The nanobody covers a patch of the UPF0235 protein GX804_08975, from a Lentisphaerota bacterium, made mostly of loops with helices at its edge. Every structure and binding outcome here comes from prediction, not measurement.

Target: MSAVDYSKYIRASGDGVRIAVHVVPRASRTELCGTYGEDSLKVRLRAPPVDGKANKELARFISKTLGVASRDVQLVSGMLGRDKVVHVSGVSSDFAAAKLESVSK

Starting nanobody: QVQLQESGGGLVQAGGSLRLSCAASERTSSYVAMGWFRQGPGKEREFAAAIGWSSGSTYYADSVKGRFTISRDNDKNTVYLQMNSLKPDDTAVYYCAALSRVGGDYSEMEKDVAYWGQGTQVTVSS

Computed backbone of the complex, before any changes:
């Protein structure tokens, strides 16, 4: 099994990155679980998909994983869907890829 | 792979000014900001200033805020540090740095340096 090349799912954007994710809400724990299709990282979320709770849990997970403040993580598309794009300010794409790879199940 | 070349160091009297330059050999996905760390005699290397490559957002250590100004010229892959009102305590080797992350705890930012320059000496005489 070859290592996942996270650079396909993480694009440099300004002084940060955009990360394509597919979320699976109502999971028993929040974790990055490899890839979803050709274009997204799969993230399980311990949160229901209601009242923005899944979006908030995704942002919390990303901010903790990349070591940035909550305000540096912004959901830029997919507010109501499971396929989302997250912008993270202040990290390079290589940094984000390495950190996400290190925590993937 | 990315090489950082500092220039502009030297000897200056207290109250004087110096301008440092640092040119990066290329822009890569490995960093989002460039800036400066400094190491005074017998001291640990500490963050001084940084600027985001795309946004132009600036970050300053409290010890230099108001006296140092960081700027950039993206066409030349170069950052500049204008150092005014210099004090003997500013005496240090100034290291250019390319940063993979910014905006964190300044005391921890050295861990986020992807590339270092070789350093340029700044000496401020009393």

Numbering is sequential along each chain, not an antibody scheme. All swaps are in the binder, each step starting from the best design so far.

## Step 1: CDR2 and CDR3

G52L+R101A+G104A alters three sites. G52 grazes target D15, R101 lies against V91 and F95 while hydrogen-bonding to the L66 and G67 backbone, and G104 has no steady partner. With these swaps, the binder is predicted to bind more tightly, and all three are kept.

L52 packs against target D15 and G90. A101 retains only the V91 and F95 contacts, while A104 makes a backbone hydrogen bond with G67 and covers V68 and A69. Binder V32 gains target G90 and binder D112 gains F95, though binder S29 and W53 lose hydrogen bonds. Added packing probably outweighs those losses, but no single swap can claim the credit.

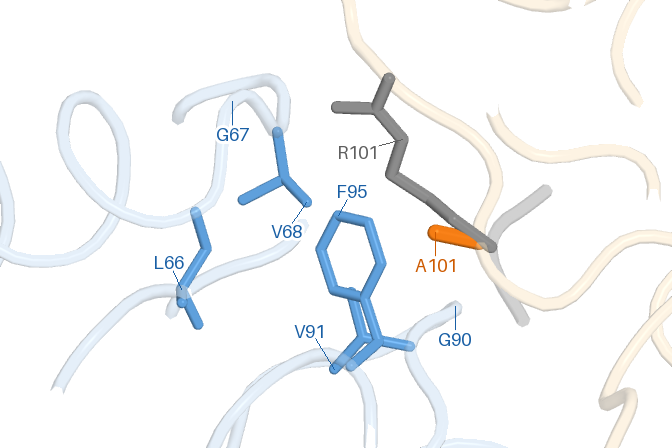
R101A near L66, G67, V91 and F95, with the old side chain gray, the new one orange and target residues blue. In every panel, a dashed line is a polar contact in that particular model; the text goes by what most predictions agree on, which may be fewer bonds.

## Step 2: Positions 100 and 104

S100T+A104L enlarges S100, backbone-bonded to target S92, and A104, which rests on V68 and A69. The predicted result is weaker binding, so neither is kept. No reliable pose emerges. Leucine may crowd that loop, though the two swaps cannot be separated.

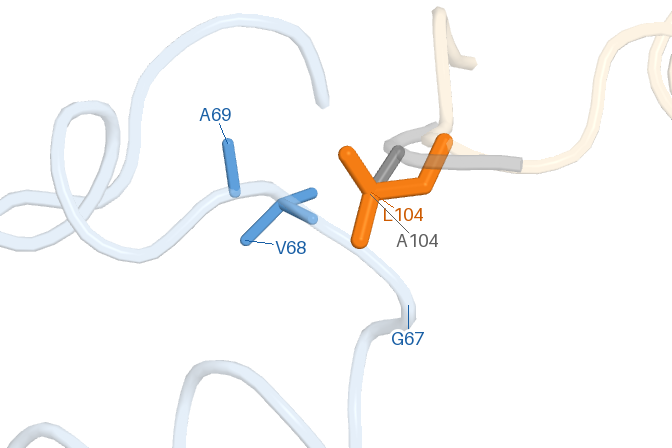
A104L beside target G67, V68 and A69.

## Step 3: Positions 52 and 104

L52K+A104L replaces the leucine on target D15 and G90 and the alanine on V68 and A69. This is expected to make a far poorer binder than the best design so far, and its placement is uncertain. Lysine could in principle pair with D15, but burying its charge may cost more, and A104L may contribute too.

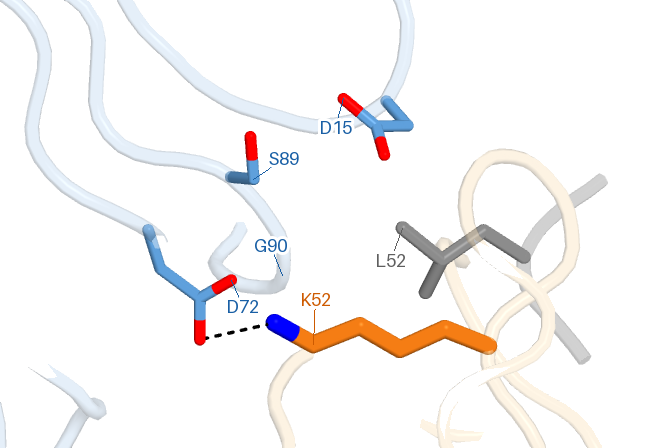
L52K near target D15 and G90.

## Step 4: Position 101

A101Y puts a ring where alanine touches target V91 and F95. With it, the modelled binder holds much less tightly and has no convincing pose. The original arginine fitted here, so the trouble is probably tyrosine's rigid bulk.

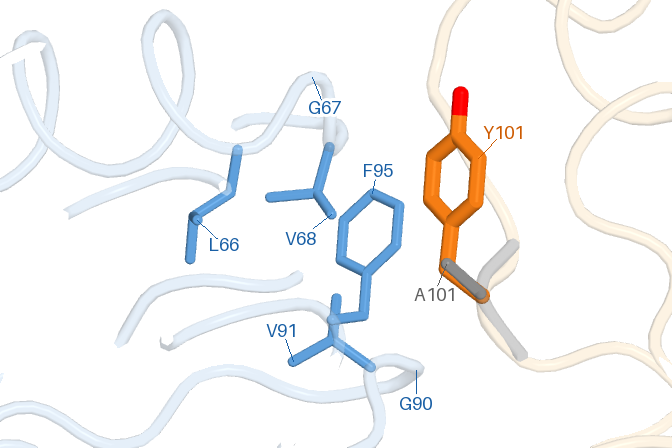
A101Y near target V91 and F95.

## Step 5: Positions 32, 52 and 59

In V32I+L52I+Y59G, V32 sits among target D15, G90, V91 and S92, L52 shares D15 and G90, and Y59 skims R71 and D72. The combination yields much weaker predicted binding and no dependable pose. Reshaping two neighbours may spoil their shared packing, though losing the tyrosine could also matter.

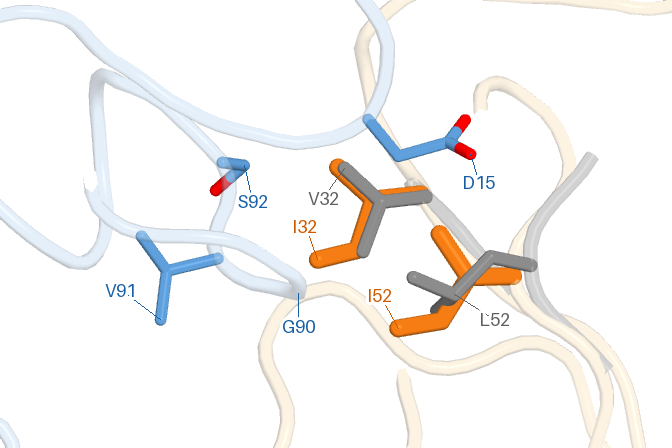
V32I+L52I laid onto the earlier design's pose, with target D15, G90, V91 and S92.

## Step 6: Positions 32 and 52

V32L+L52Y enlarges both residues that meet target D15 and G90. Against the best design so far, it is computed to be a much poorer binder. The complex is poorly defined, perhaps because there is no room for the added volume.

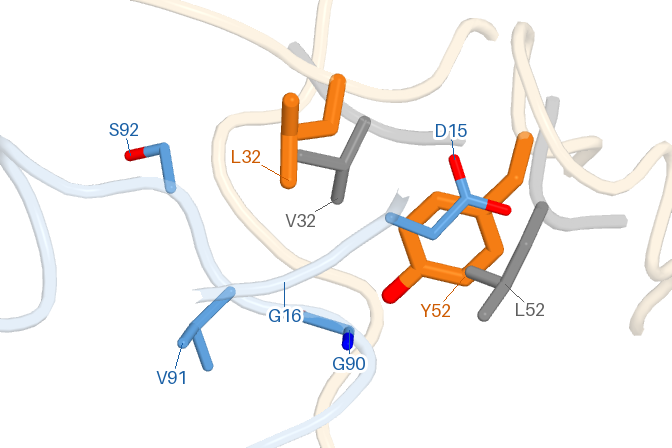
V32L+L52Y near target D15, G90, V91 and S92.

## Step 7: Positions 100 and 112

S100T+D112N changes the serine backbone-bonded to target S92 and the aspartate against F95. With this pair, the binder is predicted to bind far more tightly, and both carry forward.

T100 keeps the backbone bond and N112 only brushes F95, so contacts do not explain the gain. Threonine may favor an extended backbone, or removing a charge beside an aromatic ring may help. Either way, A104L now looks the likelier culprit in step 2.

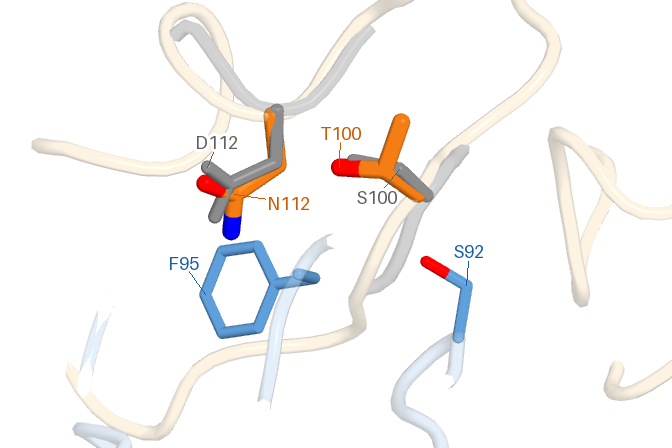
S100T+D112N beside target S92 and F95.

## Step 8: Position 54

S54N replaces a serine that makes both backbone and side-chain hydrogen bonds with target D15. It produces tighter computed binding and is kept. N54 retains the backbone bond and trades the other for packing, suggesting that the larger, neutral amide fits better around D15.

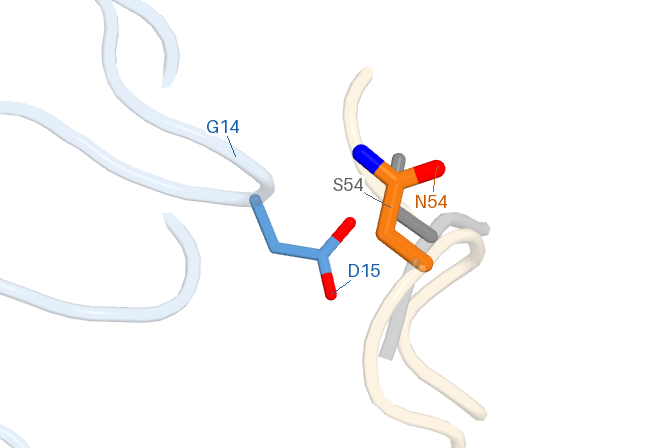
S54N beside target G14 and D15.

## Step 9: Position 32

V32K puts a charge where valine nestles among target D15, G90, V91 and S92. Compared with the best design so far, it makes a far poorer binder in the prediction, without a trustworthy pose. Despite the nearby aspartate, the space seems too snug for lysine.

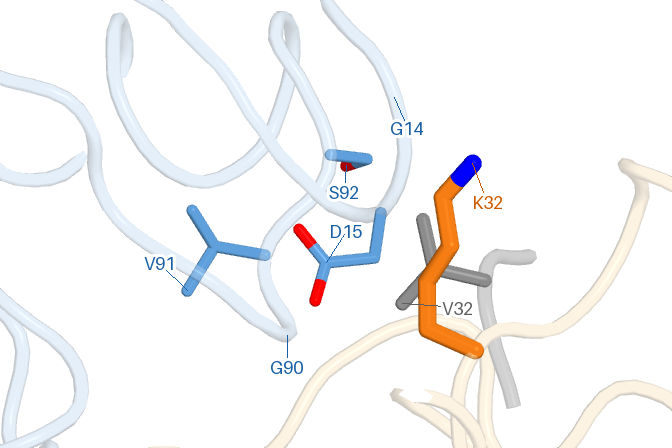
V32K among target D15, G90, V91 and S92.

## Step 10: Position 104

A104Y replaces the alanine that bonds to target G67's backbone and covers V68 and A69. With it, the binder is expected to bind much less tightly. Y104 keeps those contacts and adds packing on G67, so lost contacts are not the explanation. As with leucine, bulk may strain the fit.

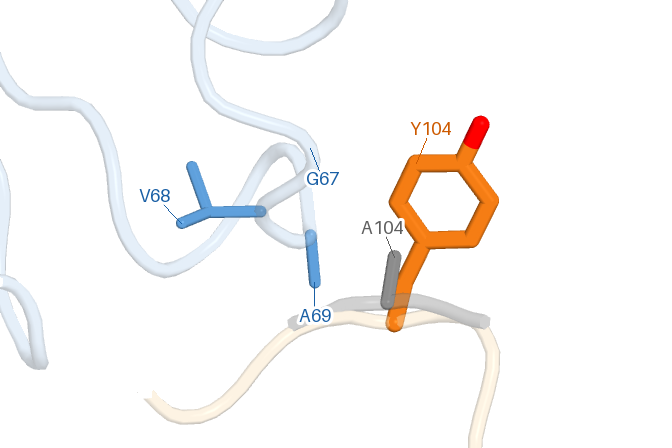
A104Y against target G67, V68 and A69.

## Step 11: Positions 54 and 100

N54S+T100N alters the asparagine on target D15 and the threonine backbone-bonded to S92. Modelled binding comes out weaker. Both backbone bonds survive, S54 packs against G14 and D15, and N100 reaches F95. Undoing step 8 could alone account for the decline.

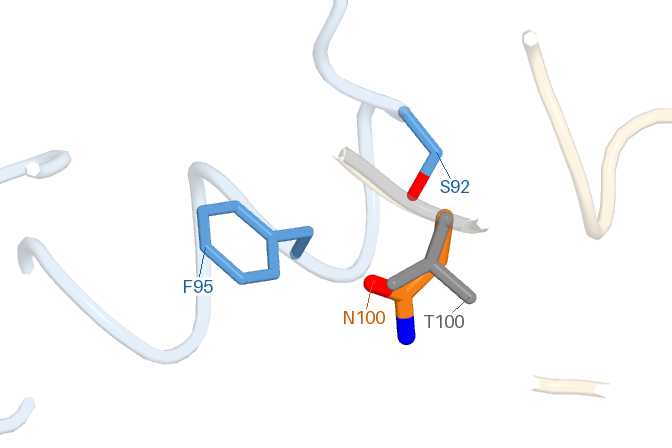
T100N near target S92 and F95.

## Step 12: Positions 54 and 59

N54S+Y59H changes N54, on target D15, and Y59, which by now lies against R71 and D72 and hydrogen-bonds to D72. Relative to the best design so far, this is a poorer binder by prediction.

S54 hydrogen-bonds to D15, but H59 finds no steady partner and binder V32 loses D15. Histidine is probably too short to reach the helix, though N54S clouds its cost.

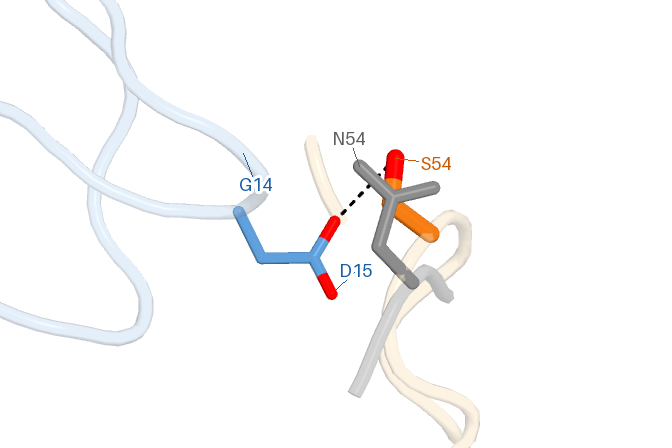
N54S beside target G14 and D15.

## Step 13: Positions 52 and 54

L52G+N54S restores two starting residues where leucine covers target D15 and G90 and asparagine meets D15. With both, the binder is predicted to hold far less tightly. S54 still contacts G14 and D15, but G52 hardly reaches D15 and loses G90. The drop exceeds the other N54S steps, suggesting that leucine's packing matters.

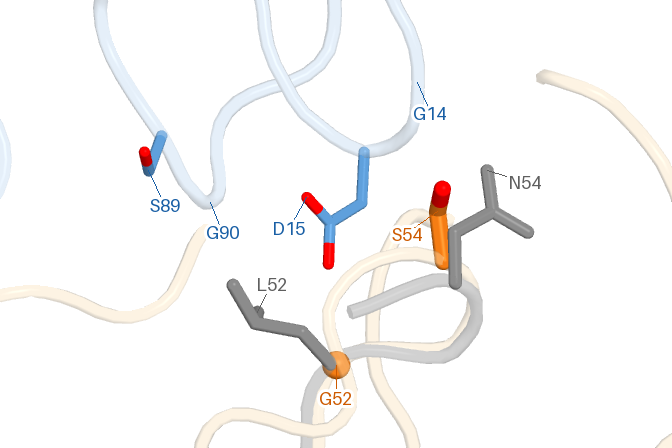
L52G+N54S near target G14, D15 and G90.

## Step 14: Position 55

S55D replaces a serine whose backbone and side chain hydrogen-bond with target D15. What follows is weaker predicted binding. Only the backbone bond remains, and two carboxylates now sit close together, probably repelling each other.

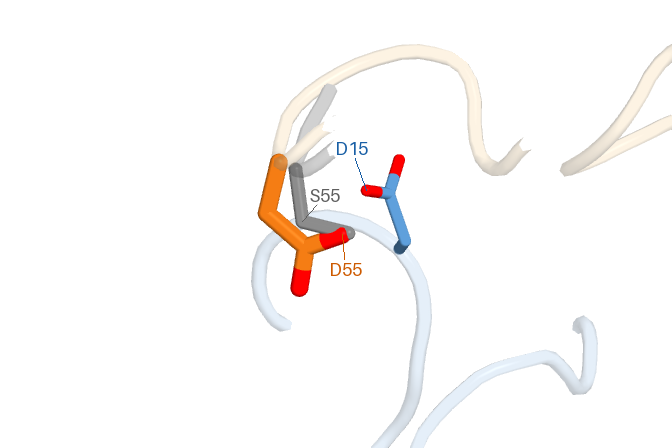
S55D beside target D15.

## Step 15: Positions 55, 56 and 59

S55D+G56S+Y59H changes the serine bonded to target D15, a glycine grazing D15, and the tyrosine on R71 and D72. It is computed to make a far poorer binder than the best design so far.

D55 again faces a like charge, S56 and H59 have no steady contacts, and binder V32 loses D15. The drop exceeds that of S55D alone, implicating one or both added swaps.

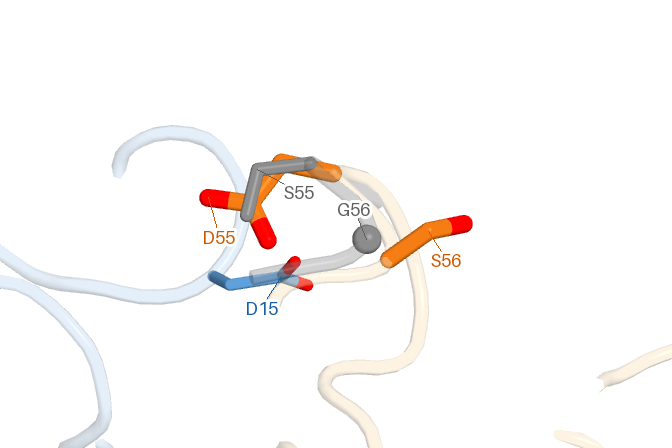
S55D+G56S beside target D15.

## Step 16: Positions 32 and 112

V32I+N112D alters the valine among target D15, G90, V91 and S92 and the asparagine brushing F95. With these, the modelled binder holds much less tightly. I32 loses D15, while D112 remains at the fringe of F95. A poorer fit, the restored charge or both may be responsible.

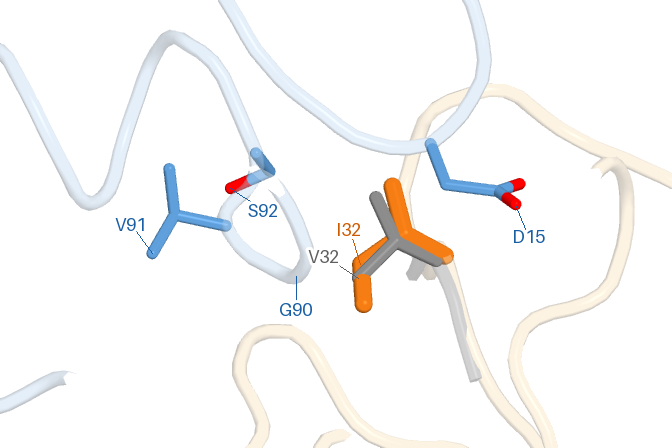
V32I among target D15, G90, V91 and S92.

## Step 17: Positions 32, 54 and 101

V32H+N54T+A101H changes V32, between target D15 and the G90 loop, N54 on D15, and A101 on V91 and F95. Much weaker binding is predicted, with no credible pose. Rings at two close-packed sites plausibly crowd the interface, though N54T may share the blame.

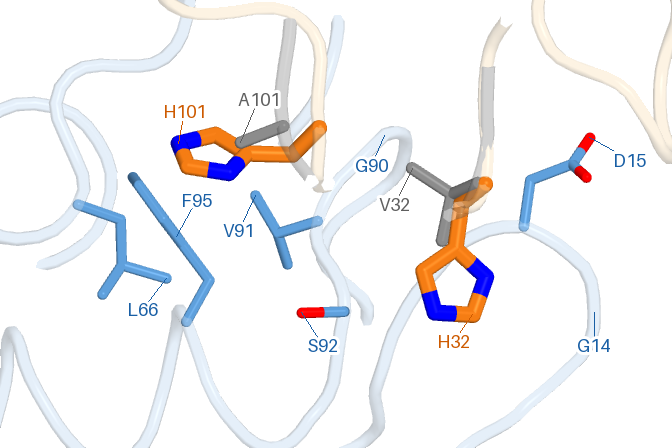
V32H+A101H laid onto the earlier design's pose, with target D15, G90, V91, S92 and F95.

## Step 18: Positions 32 and 100

V32G+T100R replaces the valine spanning target D15 to S92 and the threonine backbone-bonded to S92. Beside the best design so far, the variant is expected to be a far poorer binder. R100 keeps the bond and reaches F95, but G32 has no steady contact. The emptied space is the likelier cause, though arginine is not tested alone.

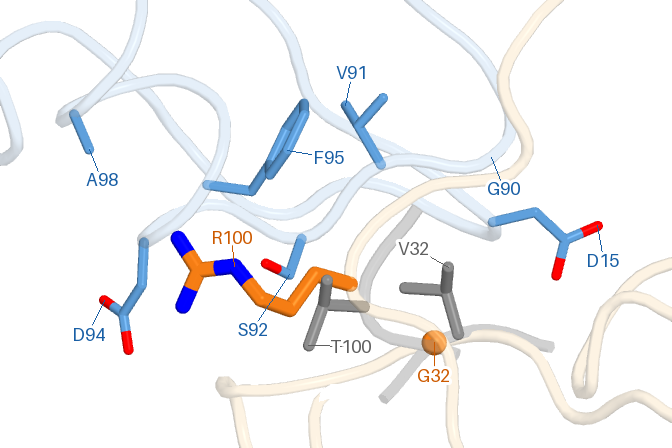
V32G+T100R near target D15, G90, V91, S92 and F95.

## What this target wants

The best design overall comes from step 8 and carries G52L+S54N+S100T+R101A+G104A+D112N. It has a confidently modelled interface and is predicted to bind far better than the start.

Final nanobody: QVQLQESGGGLVQAGGSLRLSCAASERTSSYVAMGWFRQGPGKEREFAAAILWNSGSTYYADSVKGRFTISRDNDKNTVYLQMNSLKPDDTAVYYCAALTAVGADYSEMEKNVAYWGQGTQVTVSS

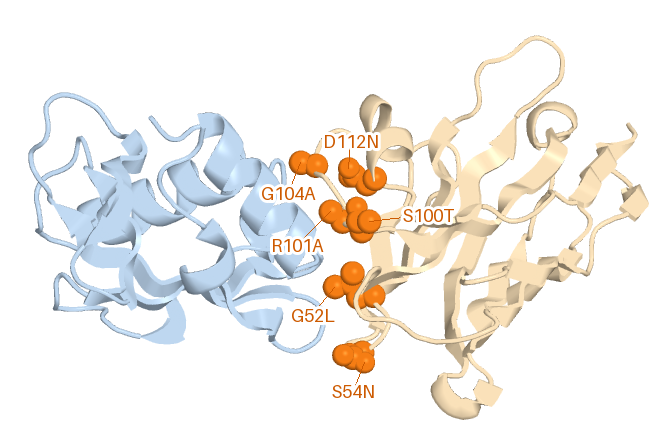
The final complex, with the target pale blue, the binder pale orange and side chains that differ from the start as orange spheres.

The predictions favor a CDR3 held by backbone hydrogen bonds, from T100 to target S92, V102 to G90 and A104 to G67. Alanines at 101 and 104 supply compact packing on target V91 and F95 and on V68 and A69. Threonine at 100 and neutral asparagine at 112 are favored as a pair.

Around target D15 and G90, the models prefer closely fitted aliphatic side chains, V32 and L52, with neutral polar N54 and S55 bonding to D15. Binder Y59 reaches the target's R71 and D72, supported by a backbone bond from T58 to R71.

The predictions argue against lysine at 32, an acid at 55, and bulky rings at 101 or 104. Less directly, they discourage any other change at 32 or 52, and shortening Y59.